A glutamate stood out on the target, an acidic side chain at the edge of a largely hydrophobic site. The target was the response regulator protein VraR from Actinomycetes, possibly a single domain of it, and the binder was a 72-residue minibinder.

Target sequence: MRTVHSGTAVVAASATRELFEHFGAAGSGRETPAEFATLTDREREIFHHAARGLSNTEIARAEFLSEATVKTHISRTLGKLGLRDRVQLVVYAYENGLVA

Starting binder: SPPSDRQLARLGVPLAIGIAPNYERSGIAPARLLELFRILLAAYEEFPFEADPDDVRSLREAIARLERRVAQ

Predicted complex (target, then binder):
């Protein structure tokens, strides 16, 4: 995807940063190092794609997997990290500096 | 390295959905939160990226609820 609509992305990114700043200011991060280390290499790869905002379709394409397999990996990753859903995964990644 | 504007824009919808059910815990005034949610929805509508349709629908519902709250 090209950034031909860069003004829209900049405004949305600014709004997202403001939301994260309020979460960060609240100090709501979880203890993470031990539990994150339990992810397999494949789960970690899937985690990073999800944390960067890729859809299951995009992840499946990038990793040469089916969408069903991606859903399974995401579900197992959530379970290992004690997270309820993909939204919490995104927050977790940002708060712990895992969005790179 | 810090996330790009494109990566942050993609994260906005999932993050907003996570905040919405308990928005009072965010510490953001409802009117400001409404503005932020509207910005995220408008960006999606103008520059559609692949997002879970359920998340987009939930964001629209959250906006409608906040609109009613702020109008009170």
């Amino acid at each position: 995807m090209r950034t031909v609509h860069s003004g829209t992305a900049v405004v949305a990114a600014s709004a997202t940063r403001e939301l994260f700043e309020h979460f960060g200011a609240a100090g709501s991060g979880r203890e993470t190092p031990a539990e994150f280390a339990t992810l397999t290499d494949r789960e970690r790869e899937i985690f990073h794609h999800a944390a960067r905002g890729l859809s299951n379709t995009e992840i499946a394409r990038a990793e040469f997997l089916s969408e069903a397999t991606v859903k399974t990996h995401i579900s197992r990753t959530l379970g290992k990290l004690g997270l309820r859903d993909r939204v919490q995964l995104v927050v977790y990644a940002y708060e712990n500096g895992l969005v790179a | 390295s810090p996330p790009s504007d494109r990566q942050l824009a993609r994260l906005g919808v999932p993050l907003a959905i996570g905040i919405a059910p308990n928005y009072e815990r965010s510490g953001i005034a409802p009117a400001r939160l409404l503005e932020l949610f509207r910005i995220l929805l408008a960006a999606y509508e103008e520059f559609p990226f692949e997002a879970d349709p359920d998340d987009v629908r939930s964001l629209r519902e959250a906006i409608a609820r906040l609109e009613r709250r702020v109008a009170q």

All structures and binding outcomes here were predictions, with no measured affinities behind them.

That glutamate, Glu58, formed a salt bridge with Arg10 in the binder's first helix. The same helix lay against target Ala13, Thr16, Leu19, Phe20, Phe23, Val87 and Val90, while the second helix followed the target from Thr8 to Leu19. Each mutant was made from and compared with the reference, the best design so far, initially the starting binder.

## Mutant 1: R6E

The swap R6E, a charge reversal early in helix 1, left predicted binding about the same. Binder Arg6 had no steady partner, and Glu6 reached only target Met1. That contact at the chain's end apparently added little, and the swap was not kept.

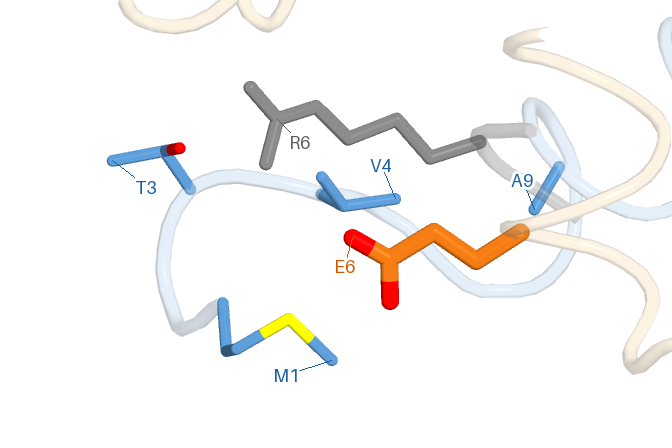
R6E, with the old side chain in gray, the new in orange, and target Met1, Thr3, Val4 and Ala9 in blue. Dashes in these pictures mark polar contacts in a single prediction; some don't hold up in repeat predictions, and the text doesn't count them.

## Mutant 2: A9V, G18Y, F47L

Together, A9V, G18Y and F47L were predicted to bind about as well as the reference. Binder Val9 still met target Ala12, while Tyr18 packed against target Phe23 and Val91 and hydrogen-bonded to Glu95. In helix 2, Leu47 lost the phenylalanine's contacts with target His5 and Thr8. Gains and losses may have cancelled, and the reference stood.

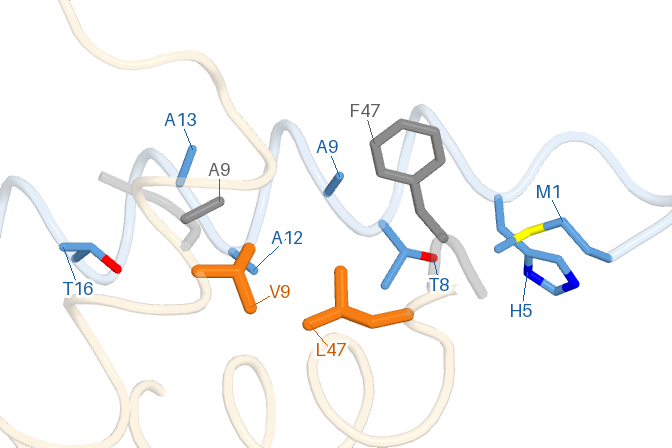
A9V and F47L near target His5, Thr8, Ala9 and Ala12.

## Mutant 3: L11A

Shortening a helix 1 side chain with L11A made no real difference to predicted binding. Binder Leu11 had rested against target Phe20, Arg52, Gly53 and Val90, which alanine only grazed. The leucine seemed to contribute less than its contacts suggested. The swap was not adopted.

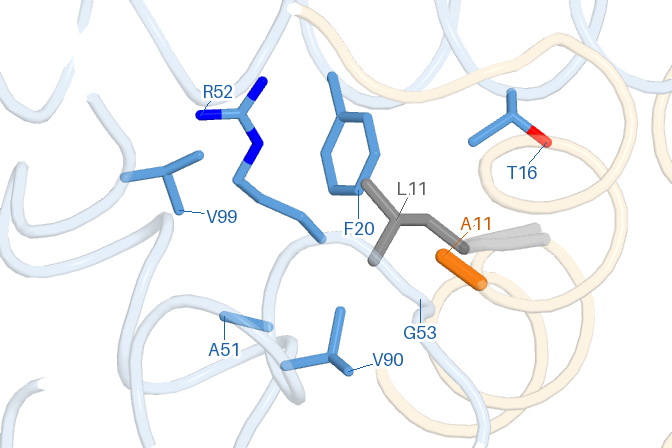
L11A among target Phe20, Arg52, Gly53 and Val90.

## Mutant 4: D5P, L15V, L34A

Predicted binding also stayed level with D5P, L15V and L34A, so none was retained. Binder Pro5 gave up the aspartate's salt bridge to target Arg17. Binder Val15 kept target Phe20 but traded Leu19 and Phe23 for Val90 and Val91, one hydrophobic surface for another. Binder position 34 had no steady contact either way.

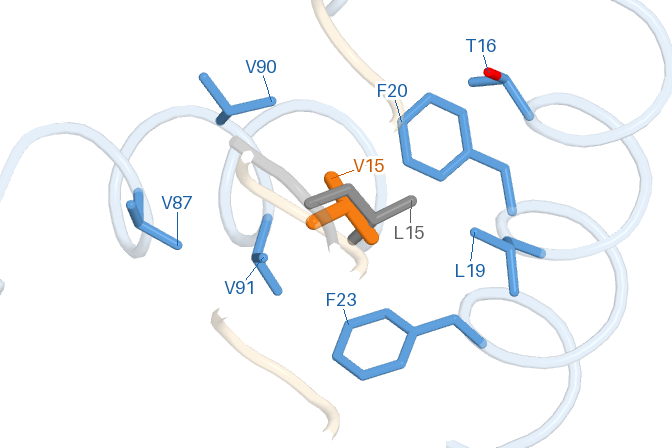
L15V beside target Leu19, Phe20, Phe23, Val90 and Val91.

## Mutant 5: P14M

The P14M mutant was predicted to bind far better and became the reference. Binder Pro14 had touched target Val87 and Val90, whereas methionine lay against Arg86 and Val90. Binder Arg10 gained a hydrogen bond to the backbone of target Gly53, and binder Leu15 reached Val90, although the salt bridge to target Arg17 was lost. A long, flexible side chain probably suited this patch, and removing a proline may also have steadied helix 1.

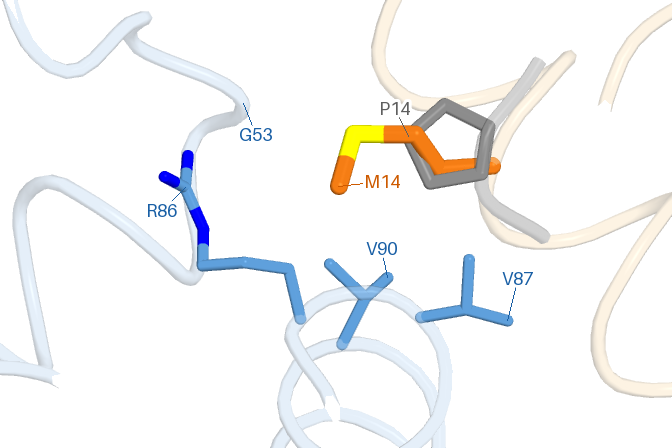
P14M with target Gly53, Arg86, Val87 and Val90.

## Mutant 6: R10Y, F47L, D55I

With R10Y, F47L and D55I, the design was predicted to bind worse and was set aside. Binder Tyr10 still touched target Gly53 but made neither the backbone hydrogen bond nor the salt bridge to Glu58. Binder Leu47 kept target Thr8 and Ala9, and Ile55 in helix 3 had no steady partner. The lost polar bonds were a plausible cause, though the swaps were not separated.

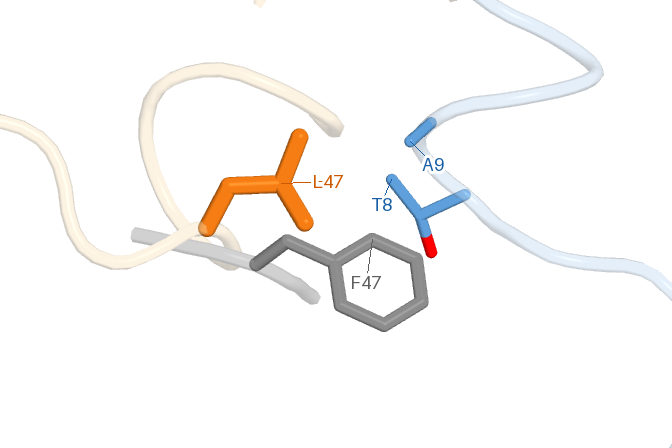
F47L next to target Thr8 and Ala9.

## Mutant 7: D5R, L15I, I19W

The helix 1 swaps D5R, L15I and I19W worsened predicted binding and were dropped. Binder Arg5 lost target Ala13, and binder Ile15 exchanged target Leu19 and Val91 for Tyr94. The bulky Trp19 kept target Phe23 and added Val91, Tyr94 and a hydrogen bond to Glu95. Its wider reach did not rescue the combination, and no single swap could be blamed.

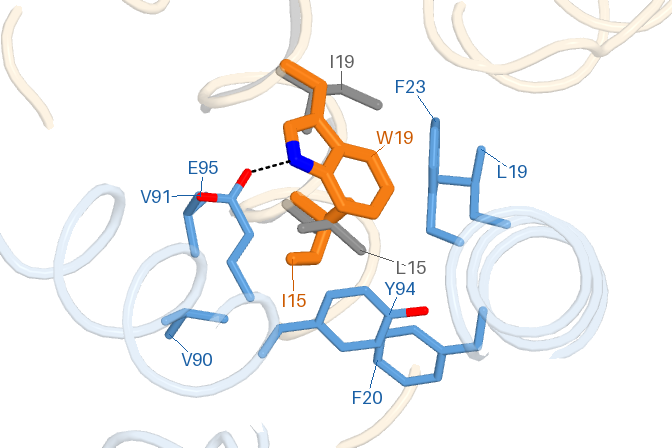
L15I and I19W facing target Leu19, Phe20, Phe23, Val91, Tyr94 and Glu95.

## Mutant 8: R10V

On its own, R10V was predicted to bind worse, leaving the reference unchanged. Short and uncharged, valine only brushed target Gly53 and lost both of the arginine's polar bonds. Binder Arg6 picked up a salt bridge to target Glu58 without making up the difference, which suggested that the placement of Arg10 mattered as well as its charge.

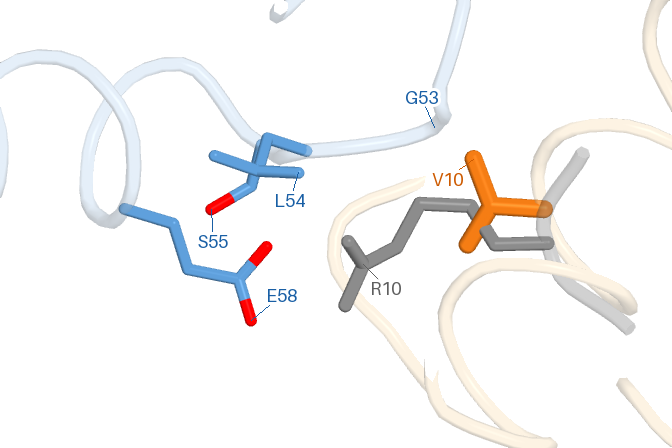
R10V beside target Gly53, Leu54, Ser55 and Glu58.

## Mutant 9: R10Y, I19M, I28L

Predicted binding was worse for R10Y, I19M and I28L, and none was kept. Binder Met19 added target Leu19 to its Phe23 contact, and the binder's loop residue Leu28 stayed on target His22. Tyrosine again lacked the bonds to target Gly53 and Glu58. Given the result with valine, binder position 10 was the likeliest source of the loss.

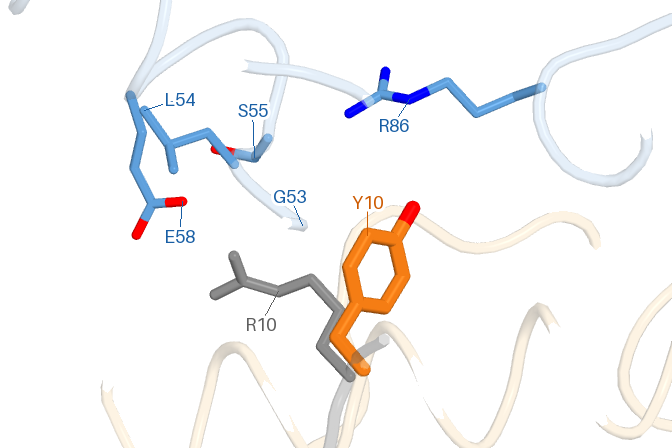
R10Y near target Gly53, Leu54, Ser55, Glu58 and Arg86.

## Mutant 10: L8W, R10H, E46L

The mutant carrying L8W, R10H and E46L was predicted to bind far worse and was discarded. Binder Trp8 spread over target Ala13, Thr16 and Arg17, but binder His10 scarcely reached target Gly53 and lost Glu58. In helix 2, Leu46 still touched target Thr8 but could not hydrogen-bond to it. Removing polar bonds from both helices may have compounded the damage.

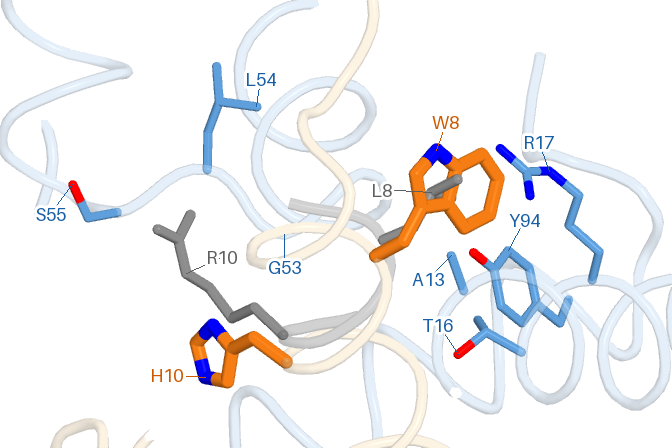
L8W and R10H with target Ala13, Thr16, Arg17 and Gly53.

## Mutant 11: L11I, G18Y, I19G

Combining L11I, G18Y and I19G gave worse predicted binding, so the reference held. Binder Ile11 met target Phe20 in place of Arg52, Gly53 and Val90. Binder Tyr18 found target Arg86 and the backbone of Asn56, while binder Gly19 had no side chain to offer target Phe23. The lost packing may have outweighed the new contacts.

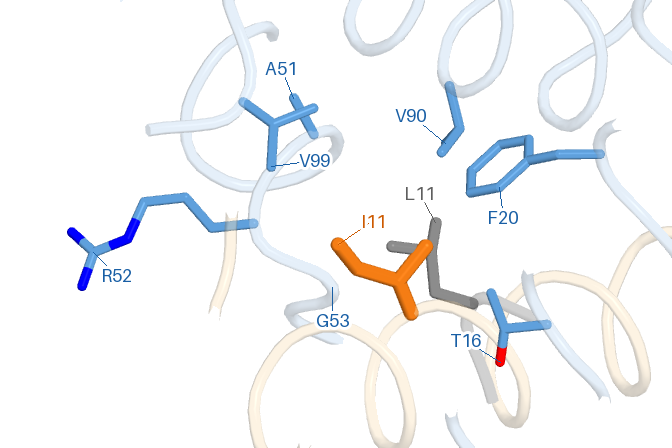
L11I among target Phe20, Arg52, Gly53 and Val90.

## Mutant 12: G18K, R32E, L40F

After G18K, R32E and L40F, the design was predicted to bind far worse and was not retained. Binder Arg32 had paired with target Glu18, and Glu32 put a like charge there, despite a hydrogen bond to target His22. Binder Phe40 left target Ala12 and reached Thr16 and Leu19, while binder Leu36 lost Leu19. Binder Lys18 touched target Val91. Repulsion and crowding along helix 2 were both plausible causes.

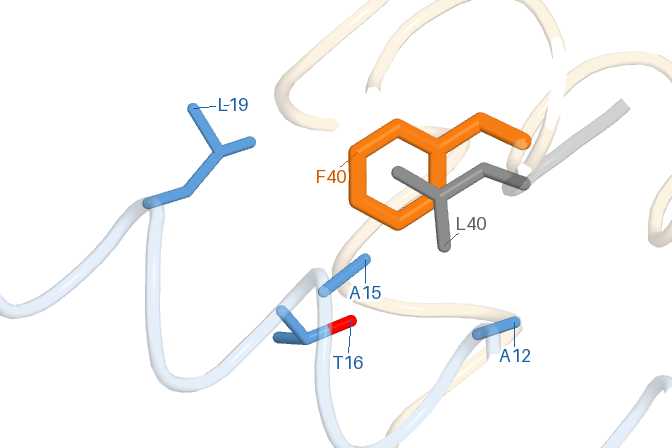
L40F against target Ala12, Ala15, Thr16 and Leu19.

## Mutant 13: L8R

L8R left predicted binding essentially unchanged and was not carried forward. Like leucine, binder Arg8 touched target Ala13 and kept the backbone hydrogen bond with Thr16. The hydrocarbon stem of arginine presumably supplied enough packing at this helix 1 position.

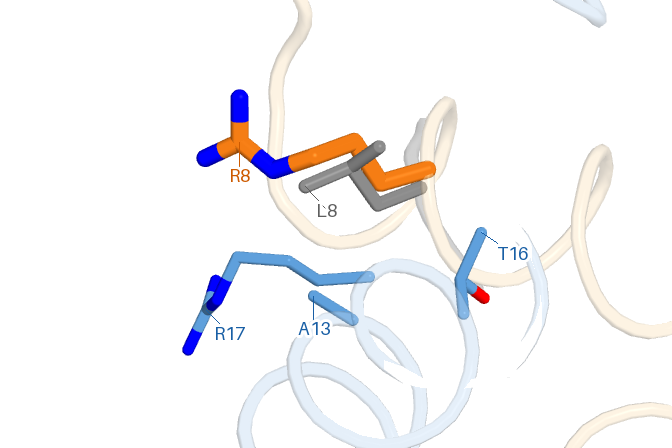
L8R alongside target Ala13, Thr16 and Arg17.

## Mutant 14: M14D, I19L, A31P

M14D, I19L and A31P together made predicted binding far worse and were rejected. Binder Asp14 kept target Val90 but lost Arg86, despite their opposite charges, and binder Arg10 lost its hydrogen bond to target Gly53. Binder Leu19 still met target Phe23. A charge against hydrophobic surface was probably costly, though Pro31, which made no steady contact, could have affected helix 2.

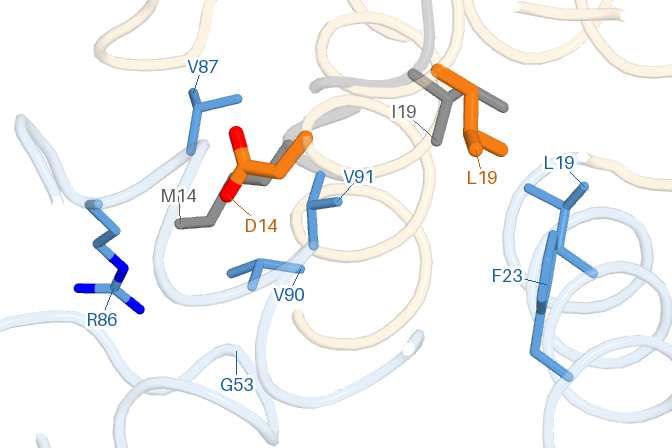
M14D and I19L near target Phe23, Gly53, Arg86 and Val90.

## Mutant 15: F47L

Alone, F47L was predicted to bind worse, so phenylalanine stayed. Its ring had covered target Thr8 and Ala9, whereas leucine made no lasting contact. Leucine had lost contact in mutant 2 but held it in mutant 6, suggesting a less reliable grip at this end of helix 2. The other swaps in mutant 2 may have masked the cost.

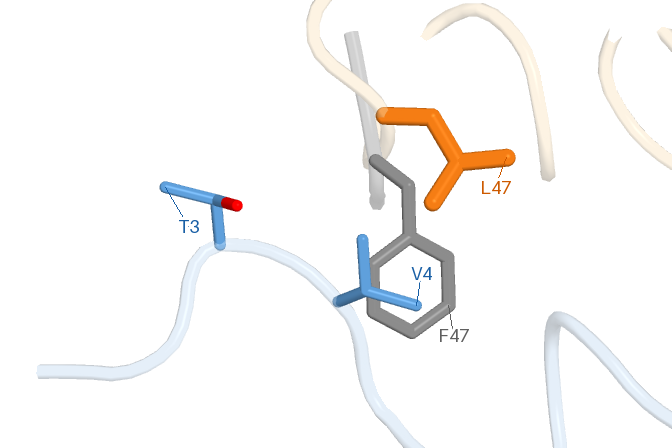
F47L, with the old binder laid onto the new pose, near target Thr3 and Val4.

## Mutant 16: R6E, L11A, P48G

The combination of R6E, L11A and P48G was predicted to bind better and became the reference. The swapped residues explained little directly: binder Glu6 grazed target Ala9, Ala11 kept only light contacts, and Gly48 in the loop had no steady partner. Elsewhere, binder Ser1 gained a backbone hydrogen bond with target Arg52, binder Asp5 regained target Arg17, and binder Gln7 hydrogen-bonded to target Glu58.

The smaller residue at binder position 11 may have let the start of helix 1 settle differently. However, R6E and L11A had each been neutral in the starting binder, so no single swap could take the credit.

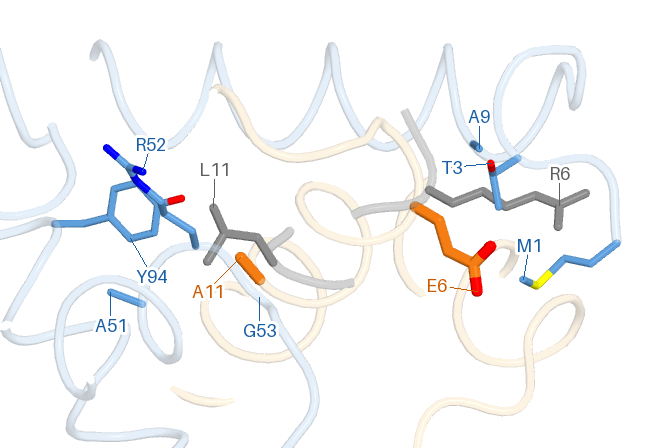
L11A and R6E with target Ala9, Ala51, Arg52, Gly53 and Tyr94.

## Mutant 17: D5L

Against this reference, D5L was predicted to bind worse and was dropped. Binder Leu5 kept target Ala9 and Val10 but lost Ala13 and the salt bridge to Arg17. The charge pair appeared useful in this setting, though not universally, since mutants 4 and 5 had lost it without falling behind.

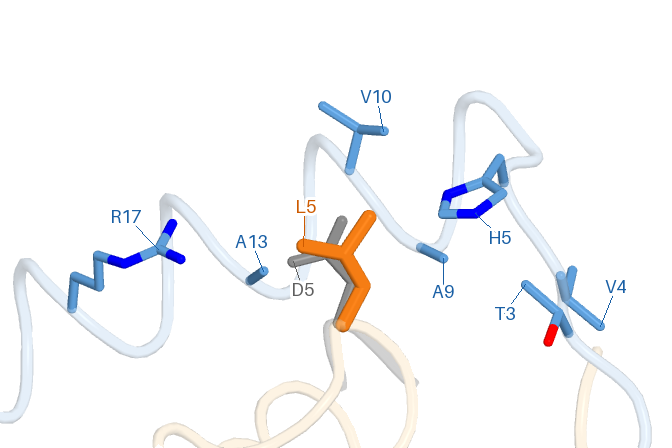
D5L near target Ala9, Val10, Ala13 and Arg17.

## Mutant 18: A11V, I39R, A43S

With A11V, I39R and A43S, predicted binding was far worse, and the reference remained. Binder Val11 pressed against target Phe20, Arg52 and Tyr94, while binder Gln7 lost target Glu58. In helix 2, Arg39 lost target Ala12, and binder Ser43 bonded to the backbone of target Thr8. Added bulk may have displaced helix 1, and arginine probably suited the nonpolar patch at target Val11 and Ala15 poorly.

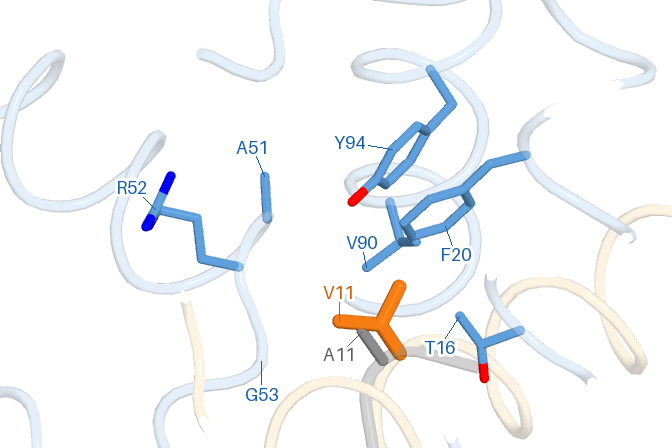
A11V among target Phe20, Arg52, Gly53 and Tyr94.

## Mutant 19: Q7I

The single swap Q7I was predicted to bind far worse and was not kept. Binder Gln7 had lain against target Leu54 and hydrogen-bonded to Glu58, but isoleucine, lacking an amide, met Arg52 instead. The hydrogen bonds from binder Ser1 and Arg10 to target Arg52 and Gly53 also disappeared. Glutamine thus seemed to support a wider polar network.

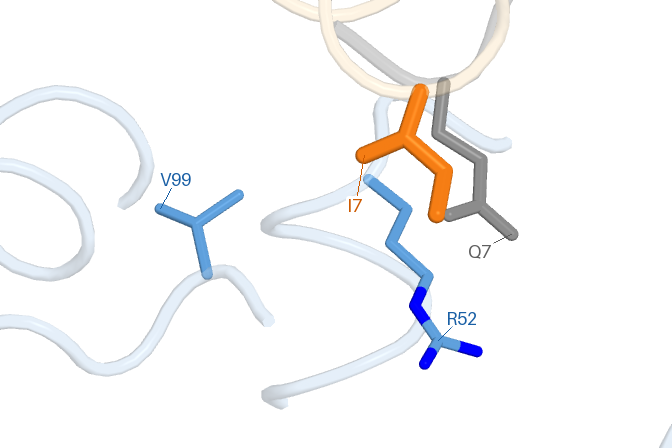
Q7I, with the old binder laid onto the new pose, near target Arg52 and Val99.

## The final design

The best design was mutant 16, which carried R6E, L11A, P14M and P48G. It was predicted to bind far better than the starting binder, and its interface was modelled with confidence.

Final binder: SPPSDEQLARAGVMLAIGIAPNYERSGIAPARLLELFRILLAAYEEFGFEADPDDVRSLREAIARLERRVAQ

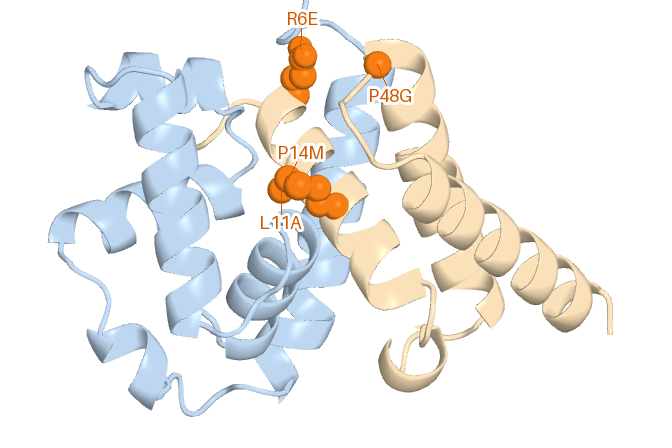
The whole final complex, with the target in pale blue, the binder in pale orange and the side chains changed from the start as orange spheres.

## What this target wanted

The predictions favored a hydrophobic center bordered by specific polar bonds. The clearest gain came from methionine at binder position 14, against target Arg86, Val87 and Val90. Binder Leu15, Ile19, Leu36, Ile39 and Leu40 supplied further nonpolar packing, and the aromatic Phe47 covered target Thr8 and Ala9.

At the border, the predictions favored binder Gln7 and Arg10 as hydrogen-bond donors around target Gly53 and Glu58, and, in the final setting, an acidic Asp5 opposite target Arg17. Support for binder Arg32 opposite target Glu18, binder Glu46 at target Thr8 and a small residue at binder position 11 came only from combined swaps.

They disfavored nonpolar replacements for binder Gln7 or Arg10, and leucine at positions 5 or 47. Less certainly, they argued against acids at binder positions 14 and 32, arginine at 39 and a bulky ring at 40. Extra contacts from large aromatic swaps never came with better predicted binding in the combinations tried.